User: The target is endopeptidase La from Actinomycetes.

Target sequence: MHIHFPAGAVPKDGPSAGVTMTTALASLLSGRQVRTDVAMTGEVSLTGRVLPIGGVKQKLLAAHRAGITTVVIPKRNEPDLDDVPAEILEKLEIHPVTDVRQVLEIALSSADVPVTAAA

Starting binder: GPSIISSTRFAQLQGDEVIYLEMQAEIGKKTVTVTITLEEMFEKKADPYYDVLKNFARNFPAVRGKTVTFIFIFRDKKGNETIREYTVYYN

Predicted starting complex, target first:
């Protein structure tokens, strides 16, 4: 049985605490803007490791439809790329990562100056 | 140092959609206030932001040995507001 609610009635979680929130905070605190051609997905451990998530195929298809050209995913999700049509993969620059600092290097407007060196 | 106003916009992959979020921050000496505008307010749940905040700023030498208070203000289009406060000591 599937139950559908009007959008205003469905309970929602707050913004993700994974790689997305980490990147947003780094952007706000550094003054470096997030690249408009990048999207990302992944959970983050206490030690800054990037952990796998579900739904990689759906997320990459959505990124492609939205015209996003660079996507950062957890390294442990790399096998999930086997389910993505080759024609879509050819149009995406995909970065499998293991550490949240790798996400920041890719997603912030300057990849040549590590955040730790600037701080 | 003086207060700094900063803003950011980014793309989030959520299910089969791309969601664009906008956030603004006022960055003070010991307090960072982040305002996040939502289409709709969320239900209260267990909150993992502390772990992200603790890990995120661990590698910023400027915060070493300091206590920083993060204040997150979530506002929706109906005027509802939810505030989350986190105080983190960085060693």
């Amino acid at each position: 049985m599937h139950i559908h609610f009007p959008a205003g009635a469905v309970p929602k979680d707050g913004p993700s605490a994974g790689v997305t929130m980490t990147t947003a905070l780094a952007s706000l605190l550094s003054g470096r803007q997030v690249r408009t051609d990048v999207a990302m997905t992944g959970e983050v451990s206490l030690t800054g490791r990037v952990l796998p998530i579900g739904g990689v195929k759906q997320k990459l298809l959505a990124a492609h439809r939205a015209g996003i050209t660079t996507v950062v995913i957890p390294k442990r999700n790399e096998p999930d790329l086997d389910d993505v049509p080759a024609e879509i993969l050819e149009k995406l620059e995909i970065h499998p990562v293991t550490d949240v600092r790798q996400v920041l290097e890719i997603a912030l407007s300057s990849a040549d100056v590590p955040v730790t060196a600037a701080a | 140092g003086p207060s700094i106003i900063s803003s950011t916009r980014f793309a989030q992959l959520q299910g089969d959609e791309v969601i664009y979020l906008e956030m603004q921050a006022e960055i003070g000496k010991k307090t960072v206030t982040v305002t996040i505008t939502l289409e709709e307010m969320f239900e209260k749940k267990a909150d993992p932001y502390y772990d992200v905040l603790k890990n995120f700023a661990r590698n910023f030498p400027a915060v070493r040995g300091k206590t920083v208070t993060f204040i997150f203000i979530f506002r929706d289009k109906k005027g509802n507001e939810t505030i989350r406060e986190y105080t983190v000591y960085y060693n």

All structures and binding outcomes here are computed predictions, not assay measurements.

With the starting binder as the parent sequence, does E40Q+F56G reduce its hold on the target?

Model: Yes, the predicted hold is greatly reduced. Binder F56, on the helix, rests against target L25, A26 and L29, while binder E40 only grazes target A7. The mutant cannot be placed reliably. Stripping a ring from that hydrophobic patch is the likelier cause, though the mutations are not separated.

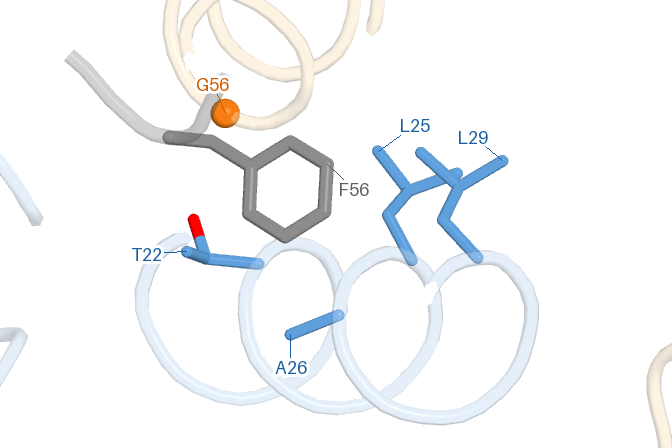
F56G beside target T22, L25, A26 and L29, with the old side chain gray, the new orange and target residues blue. Each close-up shows one of several predicted models, with close polar atoms joined by dashes; some don't hold up in repeat predictions, and the text doesn't count them.

User: Assess whether F10N+E40T damages binding.

Model: It does; predicted binding suffers badly. Binder F10, on the first strand, sits against target T20, A24 and V34, whereas the binder's loop residue E40 is peripheral. No dependable binding arrangement emerges. Polar asparagine probably suits the largely nonpolar site poorly, but E40T may contribute.

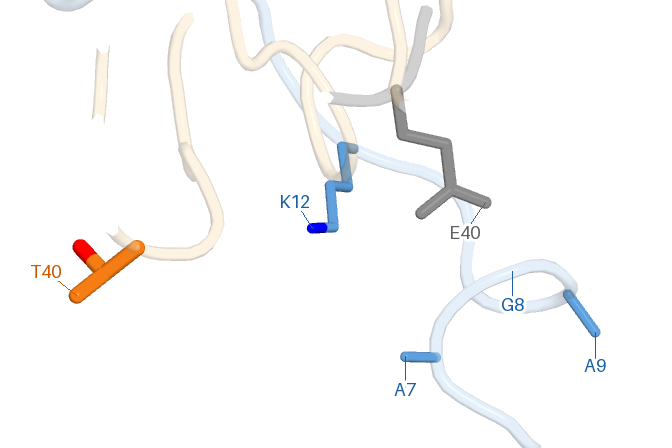
E40T laid onto the earlier pose, near target A7, G8, A9 and K12.

User: Is the L13T design a better binder than the parent sequence?

Model: No, it is predicted to be far poorer. Binder L13 nestles among target A39, M40, K59 and A63, but threonine reaches only K59, and contacts elsewhere disappear too. This pocket seems to need a longer, greasier side chain.

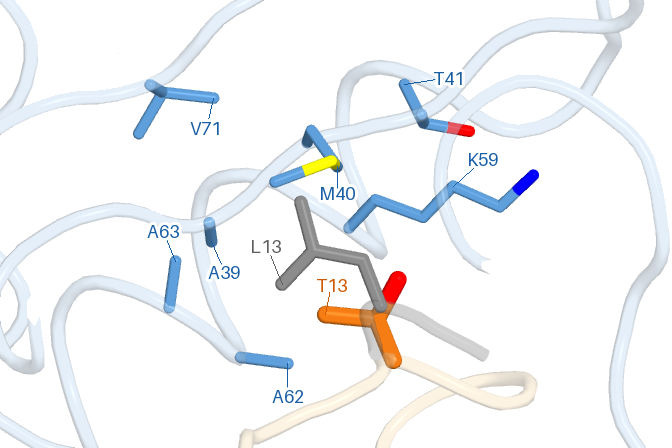
L13T among target A39, M40, K59 and A63.

User: Does D51E weaken the hold?

Model: No, the modelled hold becomes much firmer, and this design becomes the parent sequence. Local contacts don't explain it: on the binder's helix, glutamate touches target L46 less than aspartate does. The pose shifts, however, and binder L13 gains a backbone hydrogen bond with target M40, while binder Q12 and M23 reach target A17 and L25, respectively. Better strand pairing may outweigh the hydrogen bonds lost by binder S6 and T8.

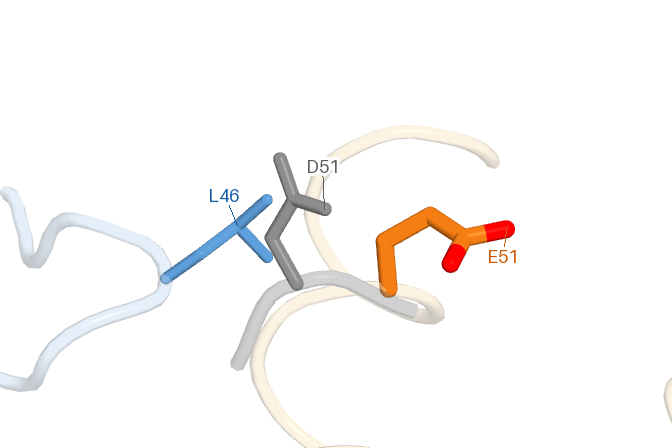
D51E beside target L46.

User: Assess whether S6Y+L21Y harms binding.

Model: It does; computed binding falls sharply. Binder Y6 reaches target L28, V113 and V115, where serine only brushes L28. But binder position 21 loses target T20, and the pose moves. Either added ring might disturb the fit.

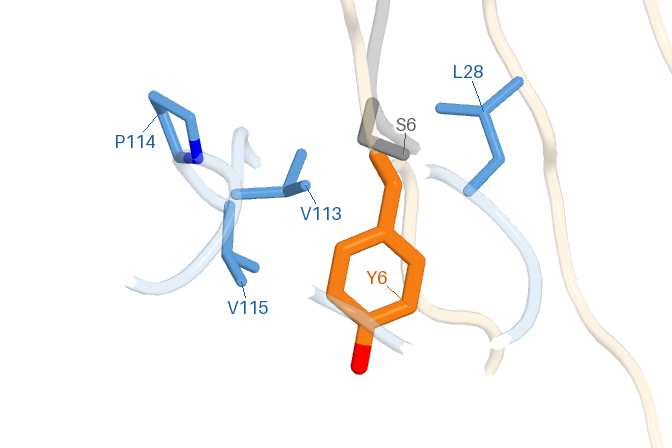
S6Y with target L28, V113, P114 and V115.

User: Does the V18I design bind better than the parent sequence?

Model: No, it is a much poorer binder in the predictions. Binder V18, on the second strand, fits against target A62, A66 and I68. With isoleucine, the binder's placement becomes uncertain, suggesting little room for even one more carbon.

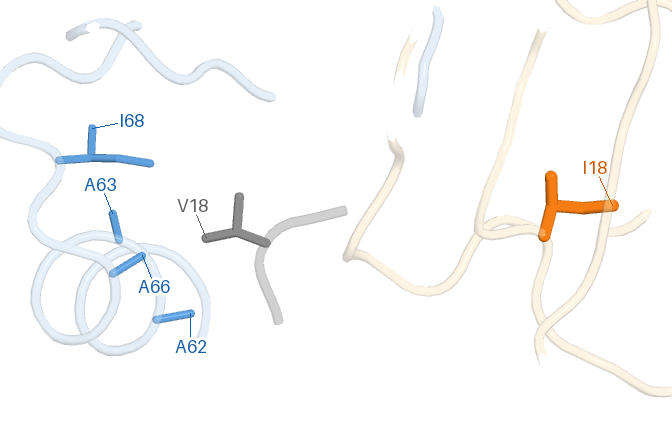
V18I laid onto the earlier pose, near target A62, A63, A66 and I68.

User: Does P48Y loosen the binder's grip?

Model: No, the predicted grip tightens, and P48Y joins the parent sequence. Proline at this helix position has no lasting target contact, while tyrosine lies against target E43 and L46 and hydrogen-bonds to the backbone of target V44. The benefit could come from those contacts or simply from replacing proline.

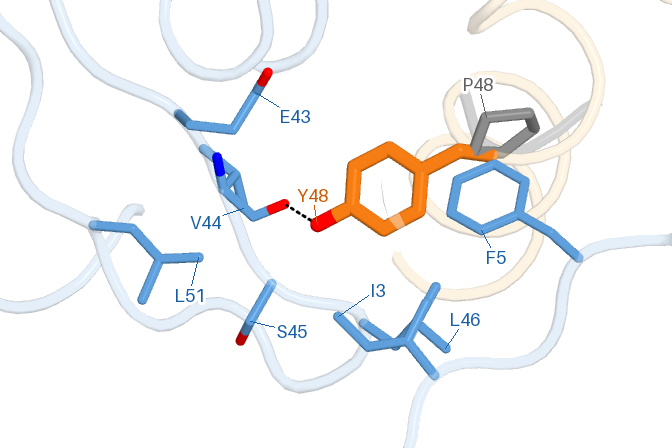
P48Y with target E43, V44, S45 and L46.

User: Assess whether M41K+Y48K damages binding.

Model: It doesn't; predicted binding is stable, and the parent sequence stays. Binder K41 touches target P15 as methionine does, while binder K48 gives up the tyrosine's contacts. Perhaps removing proline matters more than adding the ring, or M41K offsets a loss.

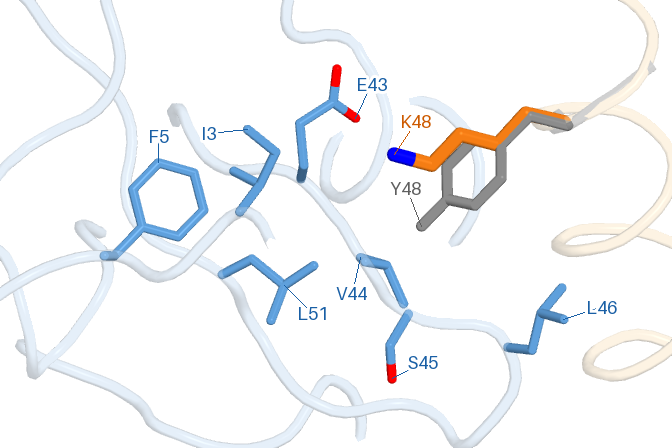
Y48K with target E43, V44, S45 and L46.

User: Is the L38Y design better than the parent sequence?

Model: No, they are predicted to be on par, so leucine stays. Binder L38, on the third strand, skims target M21. Tyrosine settles against target A17 and M21 and hydrogen-bonds to target T20. The cost of taking its hydroxyl out of water may cancel the gain.

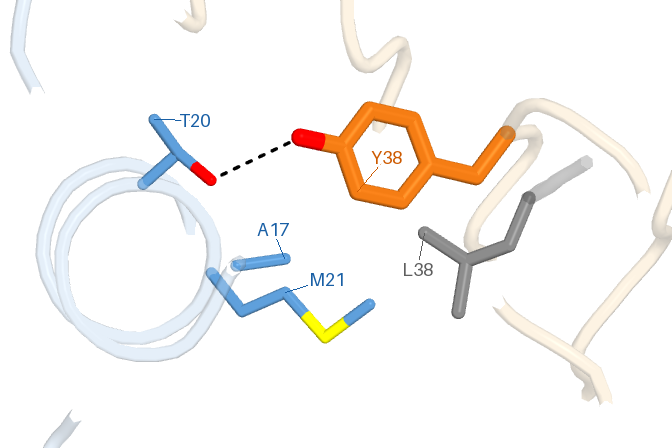
L38Y beside target A17, T20 and M21.

User: Does A62M reduce the hold?

Model: No, the computed hold is essentially unaffected, and the mutation is not kept. Either residue in this binder loop meets target L29, and with methionine, binder V63 loses that contact. The longer side chain seems only to redistribute packing.

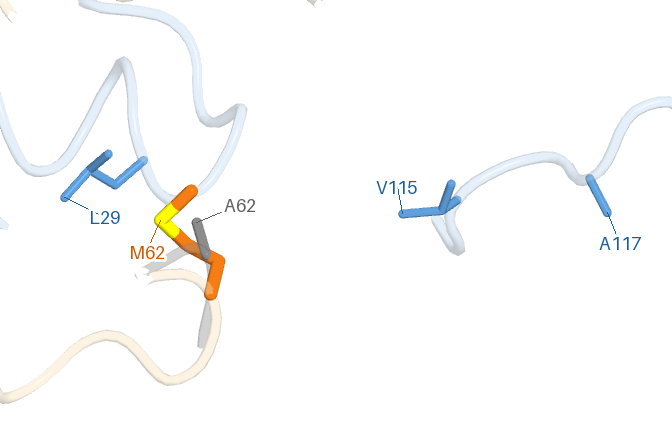
A62M near target L29, V115 and A117.

User: Assess whether F10I+M41K impairs binding.

Model: It doesn't; predicted binding improves, and both mutations enter the parent sequence. Binder I10 keeps target T23, V34 and M40, trading A24 and A107 for T20. Binder position 41 still touches target P15. Isoleucine favors strands and may fit this hollow better, but neither mutation is tested alone.

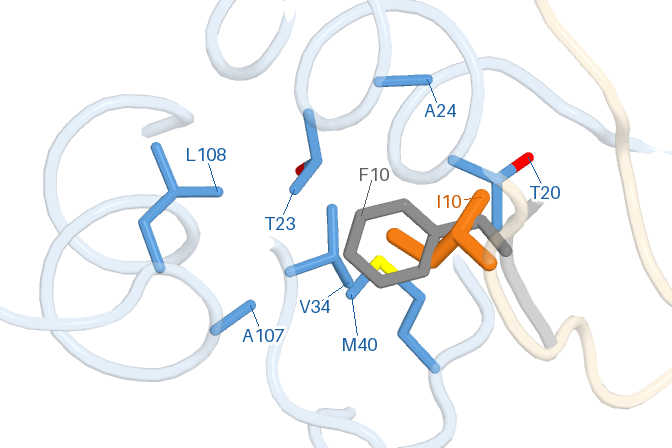
F10I among target T20, T23, A24, V34, M40 and A107.

User: Is the I10W+Q12I design a better binder than the parent sequence?

Model: No, it is expected to be poorer. Binder W10 retains isoleucine's partners and adds target A24, but binder I12 loses glutamine's packing with target A17 and T20 and its hydrogen bond to T20. Backbone bonds from binder A11 and L13 to target M40 also vanish. Added bulk, the missing amide or both may pry the strand away.

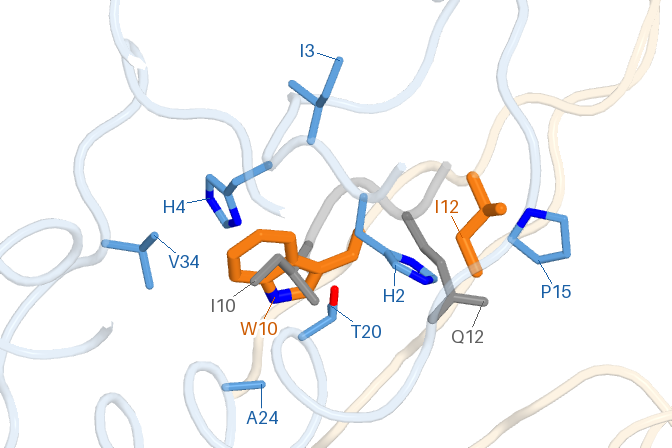
I10W+Q12I, with the old binder laid onto the new pose, near target P15, T20, A24 and V34.

User: Does A11L+Y20K weaken the hold?

Model: No, the modelled hold is about the same, so neither is kept. Binder L11 preserves the backbone bond to target M40 and extends its packing from target A39 to V38 and I68. Binder position 20 has no consistent contact either way. At binder position 11, the backbone seems to matter more than extra packing.

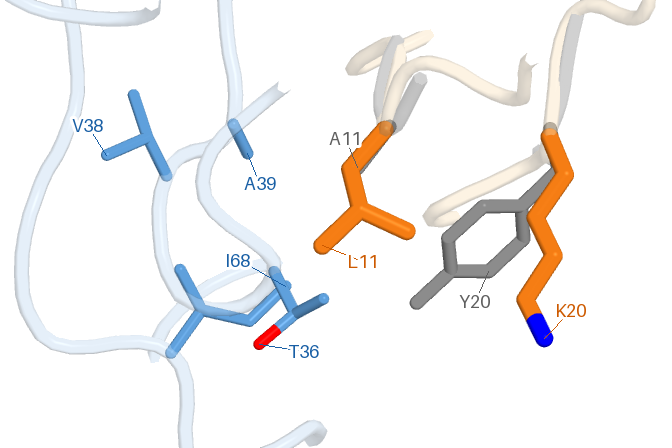
A11L+Y20K with target T36, V38, A39 and I68.

User: Assess whether K45M damages binding.

Model: It doesn't; computed binding holds steady, and lysine stays. Binder K45, in a loop, forms a salt bridge with target E43 and a hydrogen bond to the backbone of target P15. Methionine instead leans on target F5, P11, G14 and P15, apparently an even exchange of polar bonds for packing.

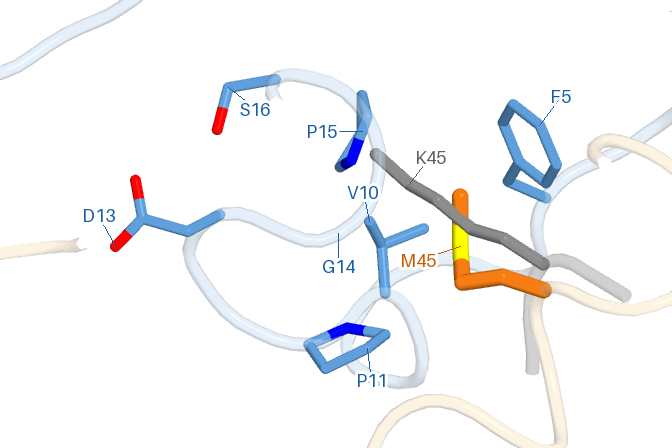
K45M near target F5, P11, G14 and P15.

User: Does the M23R design outperform the parent sequence?

Model: No, predicted binding is comparable, so methionine remains. Binder M23 spans target M21, A24, L25 and L28, while arginine keeps only A24. New hydrogen bonds from binder S6 and S7 to target L28 and Q33 may compensate.

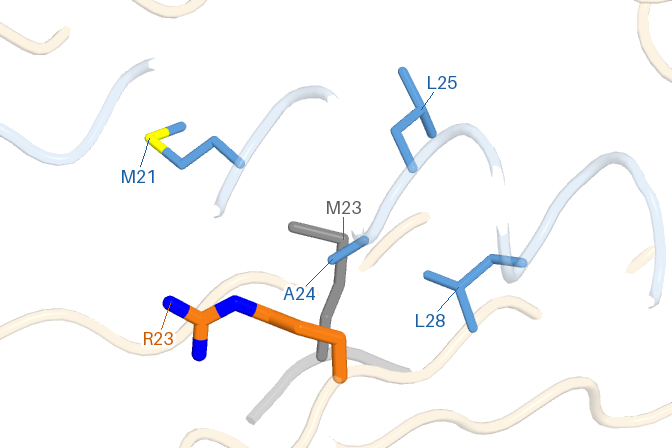
M23R beside target M21, A24, L25 and L28.

User: Does L53P+F60Y reduce the hold?

Model: Yes, the predicted hold drops steeply. Binder L53 covers target M21, T22 and L25, but proline retains only M21. Binder F60 rests on target A26 and L29, whereas tyrosine makes only glancing contacts, and the binder sits differently. Proline probably disrupts the binder's helix, although the new hydroxyl could also hurt.

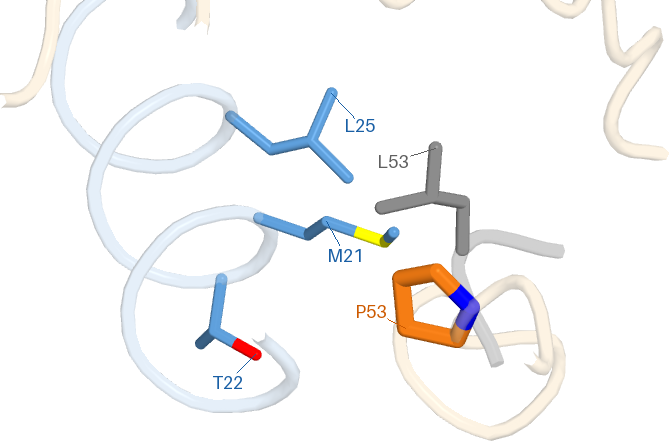
L53P beside target M21, T22 and L25.

User: Assess whether M23I harms binding.

Model: It doesn't; modelled binding is stable, leaving the parent sequence unchanged. Binder I23 keeps target A24, L25 and L28 and loses target M21. Together with the arginine result, this suggests a tolerant position on the second strand.

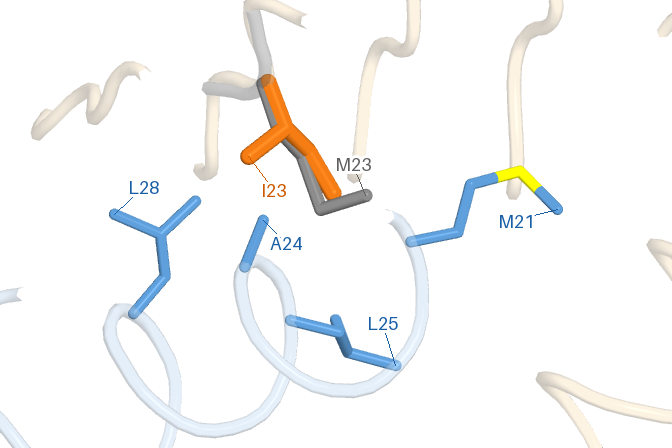
M23I beside target M21, A24, L25 and L28.

User: Is the A11P design a better binder than the parent sequence?

Model: No, it is predicted to be far poorer. Binder A11 touches target A39 and pairs with the backbone of target M40. Proline loses both, and the pose shifts. Unlike alanine or leucine, it has no backbone NH and fits strands poorly, which likely breaks the pairing.

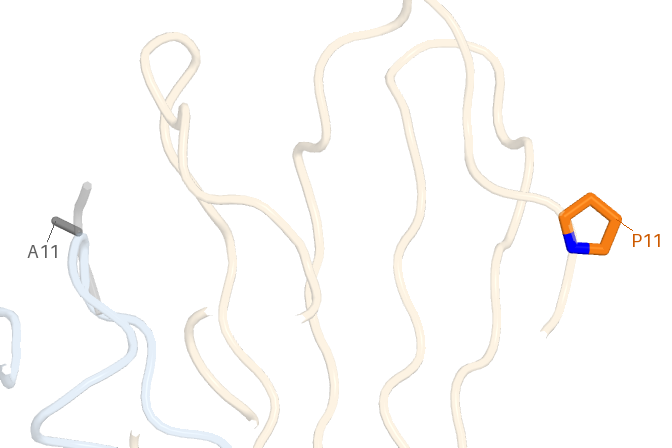
A11P, with the old binder laid onto the new pose and no target residue close enough to draw.

User: Does F60L loosen the grip?

Model: No, the computed grip hardly changes, and phenylalanine stays. Leucine in this binder loop keeps target L29 but loses target A26, while binder I27 replaces binder V63 against target L29. An aromatic ring appears unnecessary here.

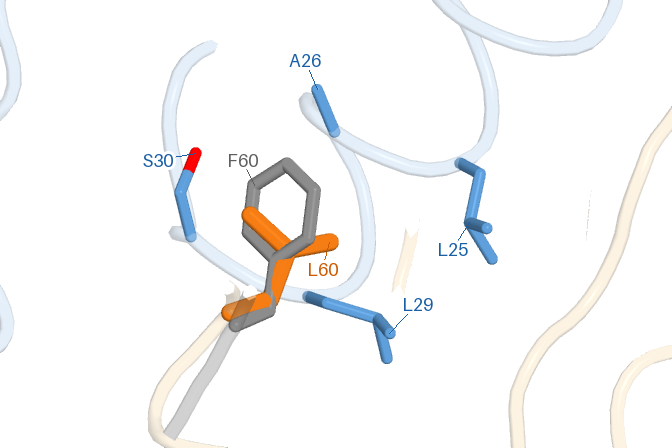
F60L near target L25, A26, L29 and S30.

User: Which design is best overall?

Model: The one carrying F10I+M41K+P48Y+D51E. It is predicted to bind far better than the starting binder, with a confidently modelled interface.

Final sequence: GPSIISSTRIAQLQGDEVIYLEMQAEIGKKTVTVTITLEEKFEKKADYYYEVLKNFARNFPAVRGKTVTFIFIFRDKKGNETIREYTVYYN

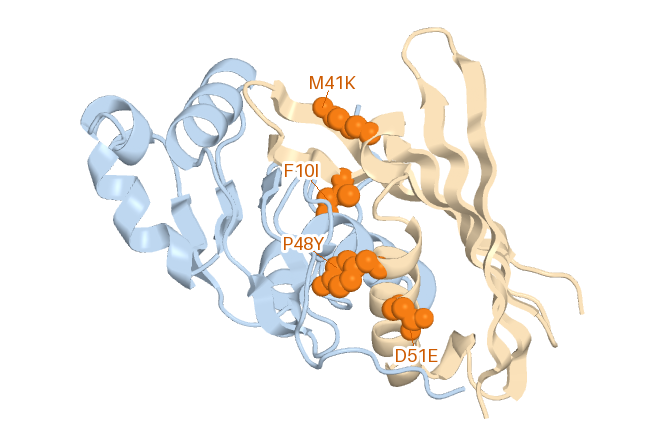
The final complex, with the target pale blue, the binder pale orange and side chains that differ from the start as orange spheres.

User: What does this target want from a binder?

Model: The predictions favor a binder strand whose positions 11 and 13 pair with the backbone of target M40. Around that pairing, they favor leucine at binder 13 for the pocket by target A39 and A63, and compact valine at binder 18 against target A66. Paired mutations suggest, less firmly, a medium hydrophobic residue at binder 10 and glutamine at binder 12, bonding to target T20.

They also favor hydrophobic cover for the target helix from M21 to L29, supplied by binder L53, F56 and either phenylalanine or leucine at 60, though the evidence for 53 and 56 comes from double mutants. On the binder's helix, glutamate beats aspartate at 51 and tyrosine beats proline at 48. Binder positions 23, 38, 45 and 62 accept the alternatives tried, and extra contacts alone promise no gain.

In the binder, the predictions argue against proline at 11, threonine at 13 and isoleucine at 18, and probably against asparagine at 10, proline at 53 and glycine at 56.